# Fitting a helical minibinder to a DUF3168 domain

How can a small helical protein grip a surface that is partly oily, partly charged and partly bare backbone? This site on a DUF3168 domain-containing protein poses all three problems. A strand offers a leucine, the helices around it carry glutamates, and loops expose backbone groups that can form hydrogen bonds. Covering nonpolar atoms is generally favorable, but burying a polar group without a partner has a cost.

Target sequence: MNDAVKEYIRKVKRLIVEGLETNFPTLLLYEDEVPQEETTAYDNGAPYFLMVLKMGAINKQDDVKFLSQDFTIDFYCENRDDVDEIALDLISILKVIPSVTYSSSQKFRARHSDTNRFVDIVTLQFKRGMKLEC

Starting binder, 91 residues: SRSEFALSIERELRQLLRLMQAAGLDEDVFDELQSDVDSLDTDDLDAIYALVARIRRAILSFFSTSDVSQDTRDDLLAQANSIRTEVRREQ

Folding the sequences together gives this model.
Amino acid sequence: MNDAVKEYIRKVKRLIVEGLETNFPTLLLYEDEVPQEETTAYDNGAPYFLMVLKMGAINKQDDVKFLSQDFTIDFYCENRDDVDEIALDLISILKVIPSVTYSSSQKFRARHSDTNRFVDIVTLQFKRGMKLEC
Amino acid sequence: SRSEFALSIERELRQLLRLMQAAGLDEDVFDELQSDVDSLDTDDLDAIYALVARIRRAILSFFSTSDVSQDTRDDLLAQANSIRTEVRREQ
Repeated sequence: MNDAVKEYIRKVKRLIVEGLETNFPTLLLYEDEVPQEETTAYDNGAPYFLMVLKMGAINKQDDVKFLSQDFTIDFYCENRDDVDEIALDLISILKVIPSVTYSSSQKFRARHSDTNRFVDIVTLQFKRGMKLEC
Repeated sequence: SRSEFALSIERELRQLLRLMQAAGLDEDVFDELQSDVDSLDTDDLDAIYALVARIRRAILSFFSTSDVSQDTRDDLLAQANSIRTEVRREQ
């Protein structure tokens, strides 16, 4: 049931992951969360340069044949002056994927625990479309 | 072919481990990872992908505890990511 749509869902996710990893060769890309074992390394001083991809809920569209799915990319980096440039590159990389649209982003800086380290965080919101019969 | 791919990935993993060792990776960690490569089922792409993830994790942990230069860190991560991408394309 829904085999074509399931295959399409997998393809688009693969294109997202490949687009990010190809264009950012040193990036650590995680799905859903950073594993606890790797969180310890960042706590111990490993510098942040990572993205977390989170696939969100599937939503209806006005036309019953069409659905959308929200997804976010949380980009974490430390000690960089080019954060906005990287965010723009990220948007451009994903915009070329069919049915993927950029919605908005939020930017803030967080202090890492009790340290004097600051991490820049950009959360980018995207949507992707799909058609149940295609 | 699948056999040629598996041999190529194994060579790339061994080369990456040697570079990590030369950069100062702890010998006990290196020995464990080398043993895992030696026992890897080359027909099991999911197992290969998981091993690459563990090697990436070792690189990340190594960055938190060593004086390794940024260029060396970037080289190691780029190689690990390249291997991961190759395995994913075969899956």

The binder meets the target with its third and fourth helices. From helix 3, R56, R57, L60 and S64 cover a surface that includes the target's L28, E38 and A41. From helix 4, D74, A78 and N81 follow the target's P25–L27 stretch, while R84 and R88 pair with its E21.

All structures here are computed, and every change in binding is a prediction rather than a measurement. Mutations always refer to the binder, and each variant is built on and compared with the parent, the best design so far.

## R56W + L60I + R84M

What happens when two arginines become nonpolar and a helix 3 leucine becomes isoleucine? The variant is a poorer predicted binder, and it cannot be placed reliably on the target. In the parent, R56 touches the target's L28, L60 nestles among its L28, E38, A41 and Y42, and R84 forms a salt bridge with its E21. Added bulk, altered branching or lost charge could each be responsible.

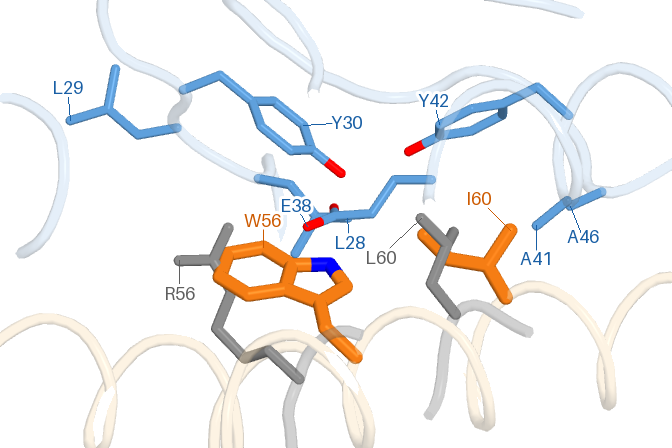
L60I and R56W near the target's L28, E38 and Y42, with old side chains gray, new ones orange and target residues blue. Throughout, dashed lines are the polar contacts of just the one model drawn; the text goes by what most predictions agree on, which may be fewer bonds.

## S64A

Does it matter if a serine on helix 3 loses its hydroxyl? Predicted affinity increases greatly. Serine lies against the target's A41, N44 and A46; alanine keeps these neighbors and adds G45. A small nonpolar group probably sits against this loop more easily than a hydroxyl that must shed water, and alanine also favors helices. The gain comes even though the binder's R57 loses its salt bridge to the target's E38. This variant becomes the parent.

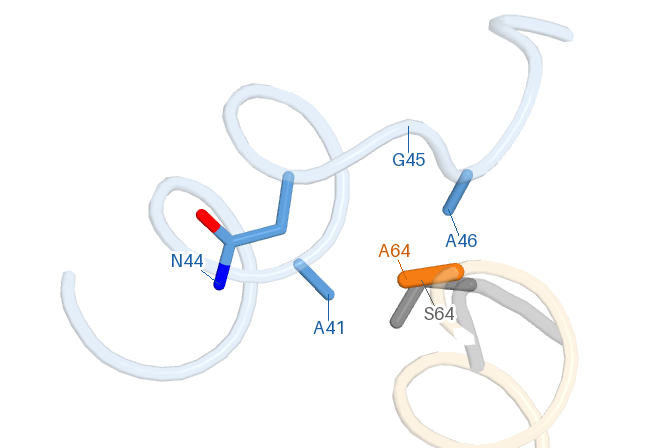
S64A beside the target's A41, N44, G45 and A46.

## R56L + A64W + L77N

How does the binder fare with leucine at 56, a large ring at 64 and an amide at 77 on helix 4? Predicted affinity is much lower. L56 engages the target's L28 and E38, W64 keeps alanine's neighbors, and N77 adds a hydrogen bond to the backbone of the target's T26. However, the binder's R84 loses its salt bridge to E21. Tryptophan may crowd the loop, or asparagine may suit the target's L28 less well than leucine does. The mutations arrive together, so neither idea is established.

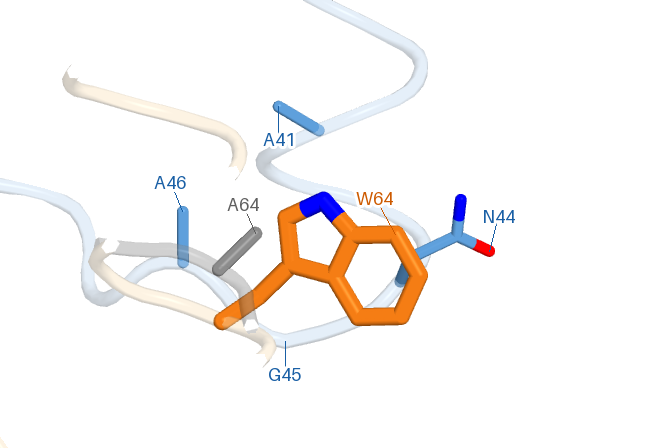
A64W against the target's A41 and N44–A46 loop.

## R57L

Can leucine stand in for the arginine at 57 on helix 3? The predicted effect is positive. Both side chains rest against the target's E37 and E38, but in this parent the arginine has no salt bridge there. Glutamate has a nonpolar stem, and leucine may cover it with less loss of flexibility. The binder's A64 slips away from the target's A41, yet R57L is carried forward.

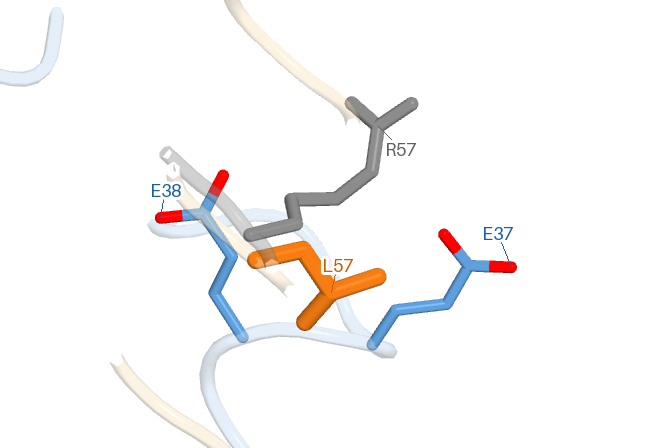
R57L next to the target's E37 and E38.

## L60A + L77M + R89K

What if one leucine shrinks, another becomes methionine, and an arginine near the binder's end becomes lysine? This is a much poorer predicted binder, with no dependable placement. The parent's L60 and L77 both press on the target's L28, whereas R89 only grazes its T22. A hollow left by alanine at 60 is a plausible cause, although that mutation is not tested alone.

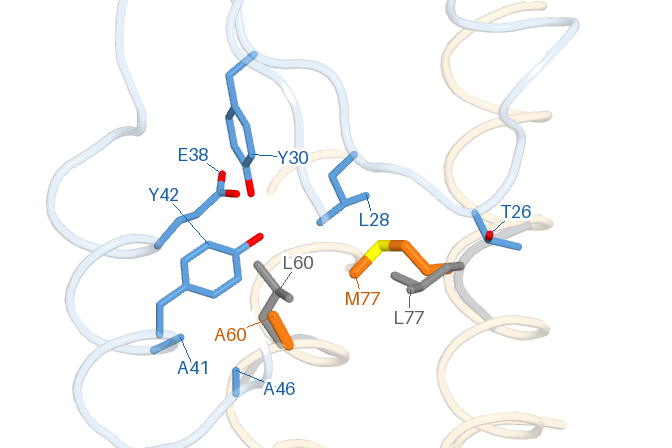
L60A and L77M around the target's L28, T26 and Y42, with the variant laid onto the earlier design's pose.

## N81A

Is alanine enough at position 81, midway along helix 4? Predicted affinity decreases sharply. Asparagine donates a hydrogen bond to the backbone of the target's P25, and alanine can only lean against that residue. The binder's R56 gains contact with the target's L28 and a bond to the backbone of L29, without making up the loss. The likely lesson is that a backbone carbonyl covered by the binder needs a polar partner.

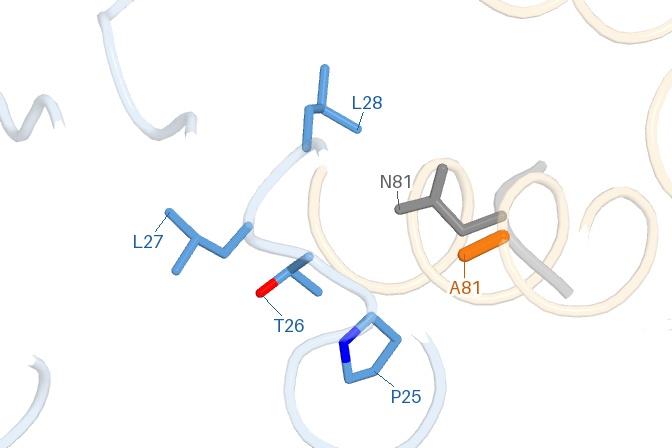
N81A beside the target's P25–L28 stretch.

## R56F

What does an aromatic ring at 56 do by itself? The predicted effect is neutral, and the parent stays. Arginine only skims the target's L28, L29, Y30 and E38, and phenylalanine only skims L28. Elsewhere, the binder's R84 trades its E21 salt bridge for a bond to the backbone of L29, and L60 loses contact with the target's L28. These shifts may offset one another.

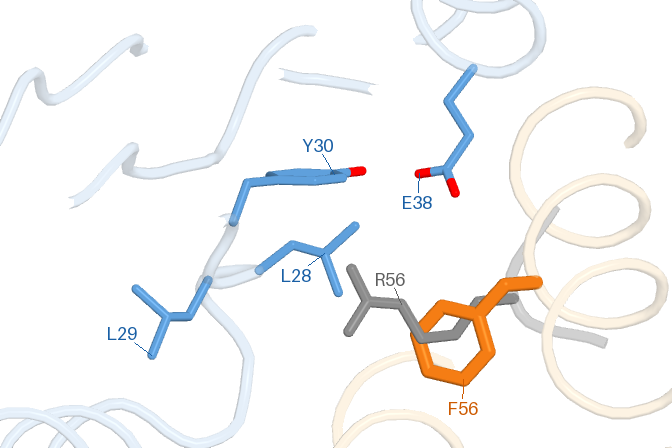
R56F near the target's L28, L29, Y30 and E38.

## R73S

Can the arginine at 73 on helix 4 be cut back to serine? Predicted affinity is far lower. Arginine lies against the target's P47, while serine makes no lasting contact. The binder's F63 picks up P47, but its L77 loses the target's L28. Arginine's reach may be what counts, helping to seat helix 4 against the target.

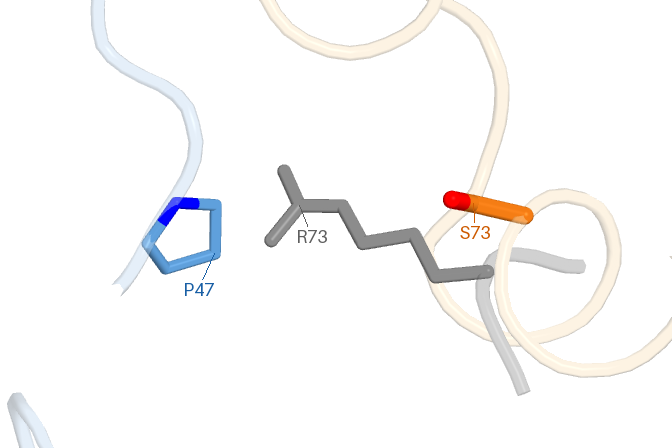
R73S and the target's P47.

## L57K + A64V + T85K

How do two new lysines and a valine at 64 affect the design? The predicted effect is strongly negative, and no trustworthy complex emerges. In the parent, L57 covers the target's E37 and E38, A64 meets its N44–A46 loop, and T85 hydrogen-bonds to its E21. Lysines might seem natural partners for these glutamates, but they do not rescue this combination. Branched valine may be too wide for the loop.

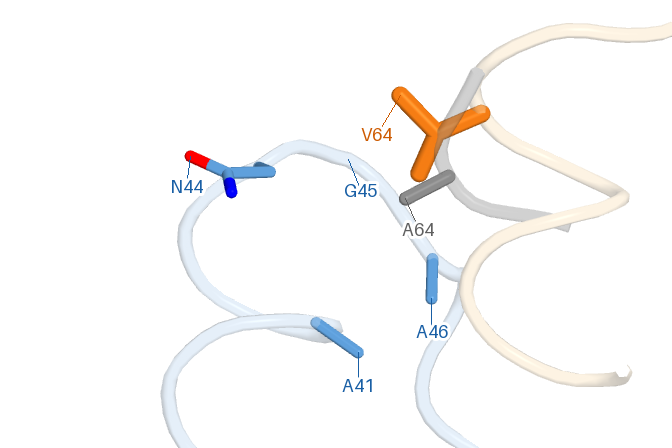
A64V beside the target's A41 and N44–A46 loop.

## L57F + S61R + L77I

What follows from enlarging two helix 3 residues and moving the branch at 77? Predicted affinity decreases. F57 still meets the target's E37 and E38, R61 brushes A41 as serine does, and I77 keeps T26 and L28. The binder's N81 even gains a bond to the backbone of the target's L27. The contacts do not explain the decline.

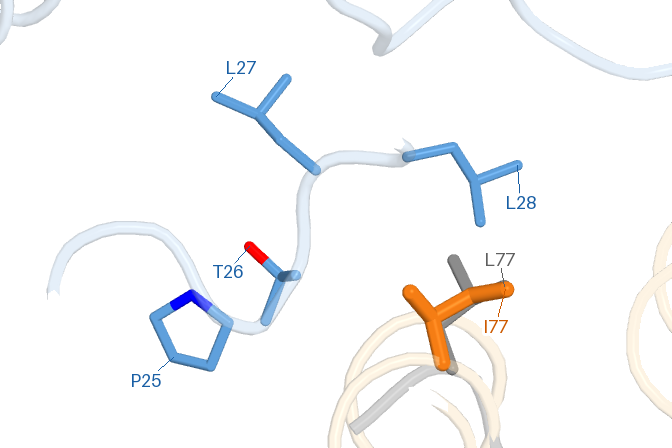
L77I beside the target's T26 and L28.

## R88Q

Does position 88, late in helix 4, work as well without its charge? The variant is a poorer predicted binder. Arginine touches the target's V17 and forms salt bridges with its E21 and E31. Glutamine hardly reaches E21, and the binder's T85 also loses its hydrogen bond to that residue. A shorter, neutral amide seems a weak match for this acidic patch.

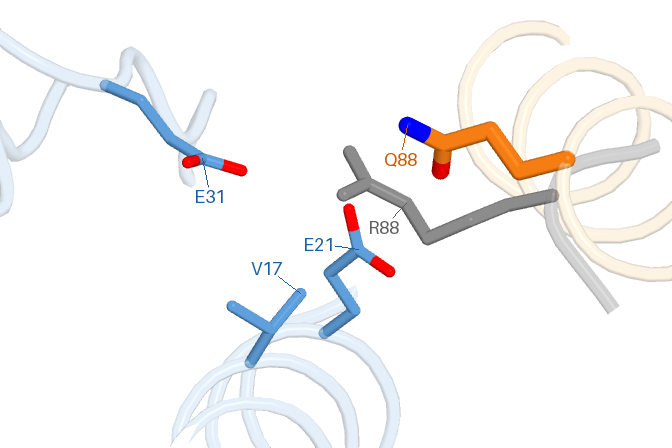
R88Q near the target's V17, E21 and E31.

## F63I + R73I + D74E

What about isoleucines at 63 and 73, with a longer acid at 74? Predicted affinity is lower. Position 63 shifts from the target's A46 to P47, I73 loses the arginine's hold on P47, and E74 touches T26 as aspartate does. The loss at 73 echoes R73S, which makes it a reasonable suspect among the three.

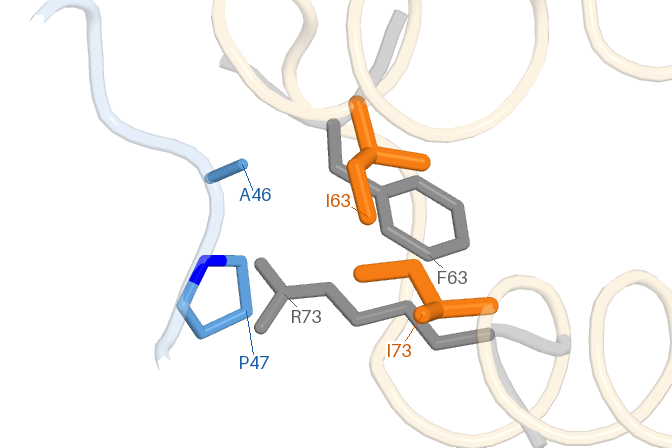
F63I and R73I near the target's A46 and P47.

## R88K

Can lysine do arginine's job at 88? Predicted affinity is essentially unchanged, so the parent is retained. Lysine keeps the salt bridge to the target's E21 while giving up V17 and E31. Set beside R88Q, this suggests that a positive charge reaching E21 matters more than arginine's other contacts.

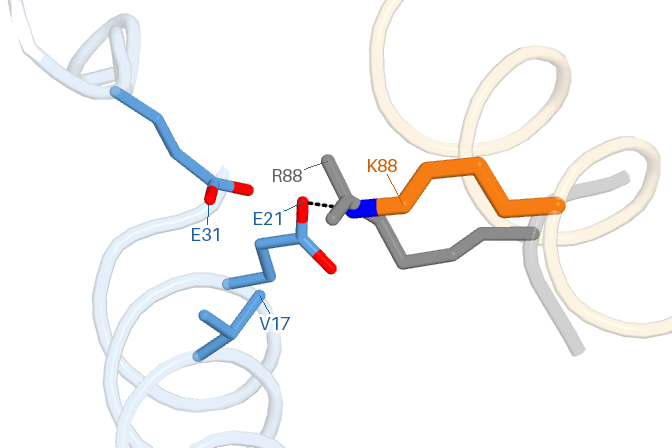
R88K near the target's V17, E21 and E31.

## A64K + R73K + L77Q

How does the design respond to lysines at 64 and 73 and glutamine at 77? Predicted affinity decreases greatly, and the binding position becomes uncertain. The parent's A64 sits against the target's N44–A46 loop, R73 against its P47, and L77 against its T26 and L28. Putting a long charged chain at 64 and an amide at 77 may spoil the nonpolar fit, though the individual effects cannot be separated.

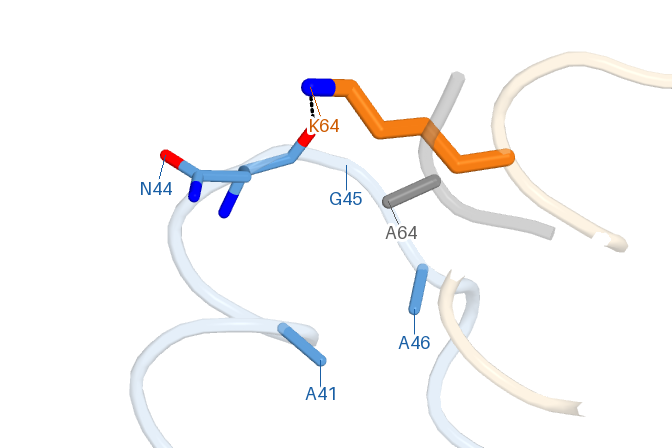
A64K beside the target's A41 and N44–A46 loop.

## S61N + D74E + L77Y

What happens with an amide at 61, a longer acid at 74 and a ring at 77? This is a better predicted binder. E74 keeps contact with the target's T26 and forms a salt bridge with its R80, probably thanks to the extra methylene. Y77 covers T26 and L28 as leucine does, and N61 remains at the fringe of A41. The binder's R56 also settles against the target's L28 and Y30 and bonds to the backbone of L29. D74E has already appeared in a poorer variant, without that salt bridge, so credit stays with the combination. All three mutations enter the parent.

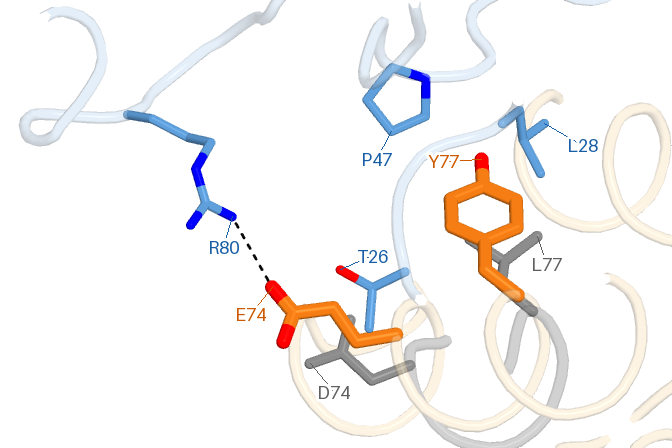
L77Y and D74E near the target's T26, L28 and R80.

## E74D + Y77L + T85A

What if 74 and 77 revert while threonine 85 becomes alanine? Predicted affinity holds about level, and the parent stays. D74 loses the salt bridge to the target's R80, A85 loses the hydrogen bond to its E21, and L77 keeps T26 and L28. The binder's R56 lets go of the target's Y30 and its E38 salt bridge, while L60 gains A46 and R88 gains V17. The lost polar contacts therefore look dispensable in this setting.

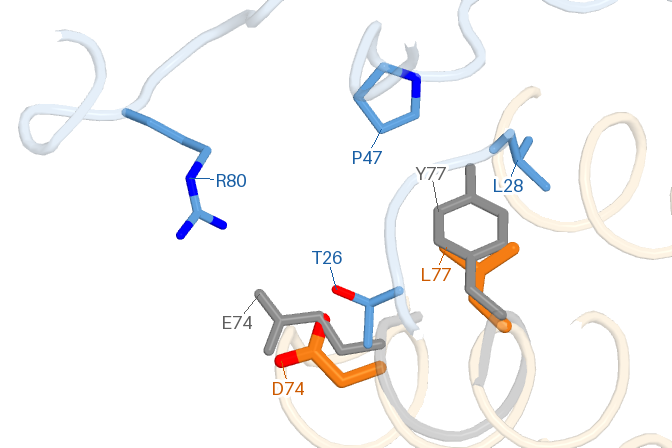
Y77L and E74D near the target's T26, L28 and R80.

## R73D + E74K + A78S

How does helix 4 take two charge reversals and a new hydroxyl? The predicted effect is strongly negative. D73 no longer holds the target's P47. K74 loses the salt bridge to its R80, which now has a like charge nearby, and only grazes T26. S78 remains marginal near P25. The binder's R56 and F63 lose contacts too. Shortening 73 and repelling R80 may both contribute.

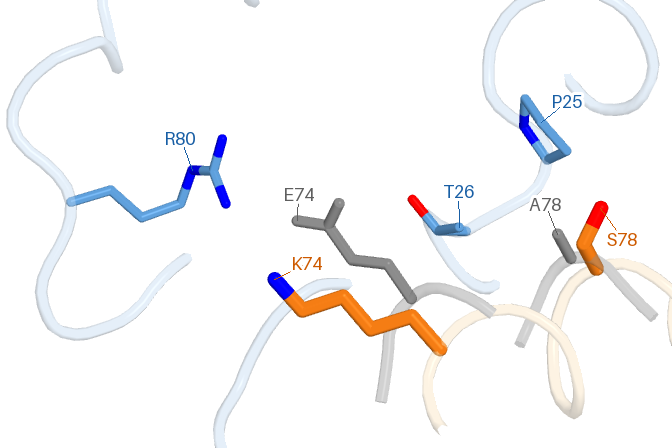
E74K and A78S near the target's P25, T26 and R80.

## Y49K + R56K + Y77L

What do two lysines on helix 3 and a return to leucine at 77 bring? Predicted affinity is higher. K56 gives up arginine's bond to the backbone of the target's L29, but keeps L28, Y30 and the E38 salt bridge, and lies closely against E38. L77 retains T26 and L28, and neither residue at 49 makes lasting target contact. The binder's N81, R84 and R88 draw against the target's P25, E21 and V17, respectively. A snugger overall fit may explain the gain, which cannot be assigned to one mutation. All three are kept.

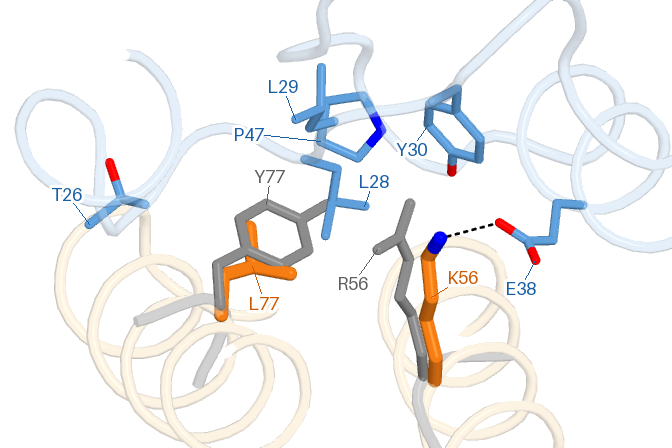
R56K and Y77L near the target's T26, L28, Y30 and E38.

## What the target asks of a binder

That last variant is the best overall and a far better predicted binder than the start, with a confidently modelled interface. It carries Y49K + R56K + R57L + S61N + S64A + D74E.

Final sequence: SRSEFALSIERELRQLLRLMQAAGLDEDVFDELQSDVDSLDTDDLDAIKALVARIKLAILNFFATSDVSQDTREDLLAQANSIRTEVRREQ

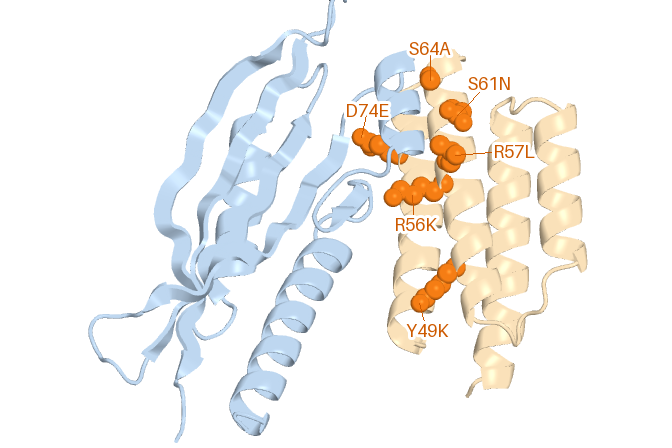
The final complex, with the target pale blue, the binder pale orange and side chains that differ from the start as orange spheres.

On helix 3, the predictions favor alanine at 64 against the target's N44–A46 loop and leucine at 57 over its E37 and E38, each supported by a single mutation. L60 and helix 4's L77 flank the target's L28, with tyrosine also accommodated at 77. Lysine at 56 spans the target's L28, Y30 and E38 in the final model.

On helix 4, they favor the long arginine at 73 against the target's P47, asparagine at 81 for the backbone of its P25, and arginine or lysine at 88 for its E21. The binder's R84 and T85 also meet E21, and E74 pairs with the target's R80, though these contacts look less essential.

The clearest things to avoid are shortening 73, removing the amide at 81 and neutralizing 88. Residues larger than alanine at 64, replacements for L60 and amides at 77 also accompany lower predicted affinity, but the evidence against them comes from combined mutations, apart from the starting serine at 64.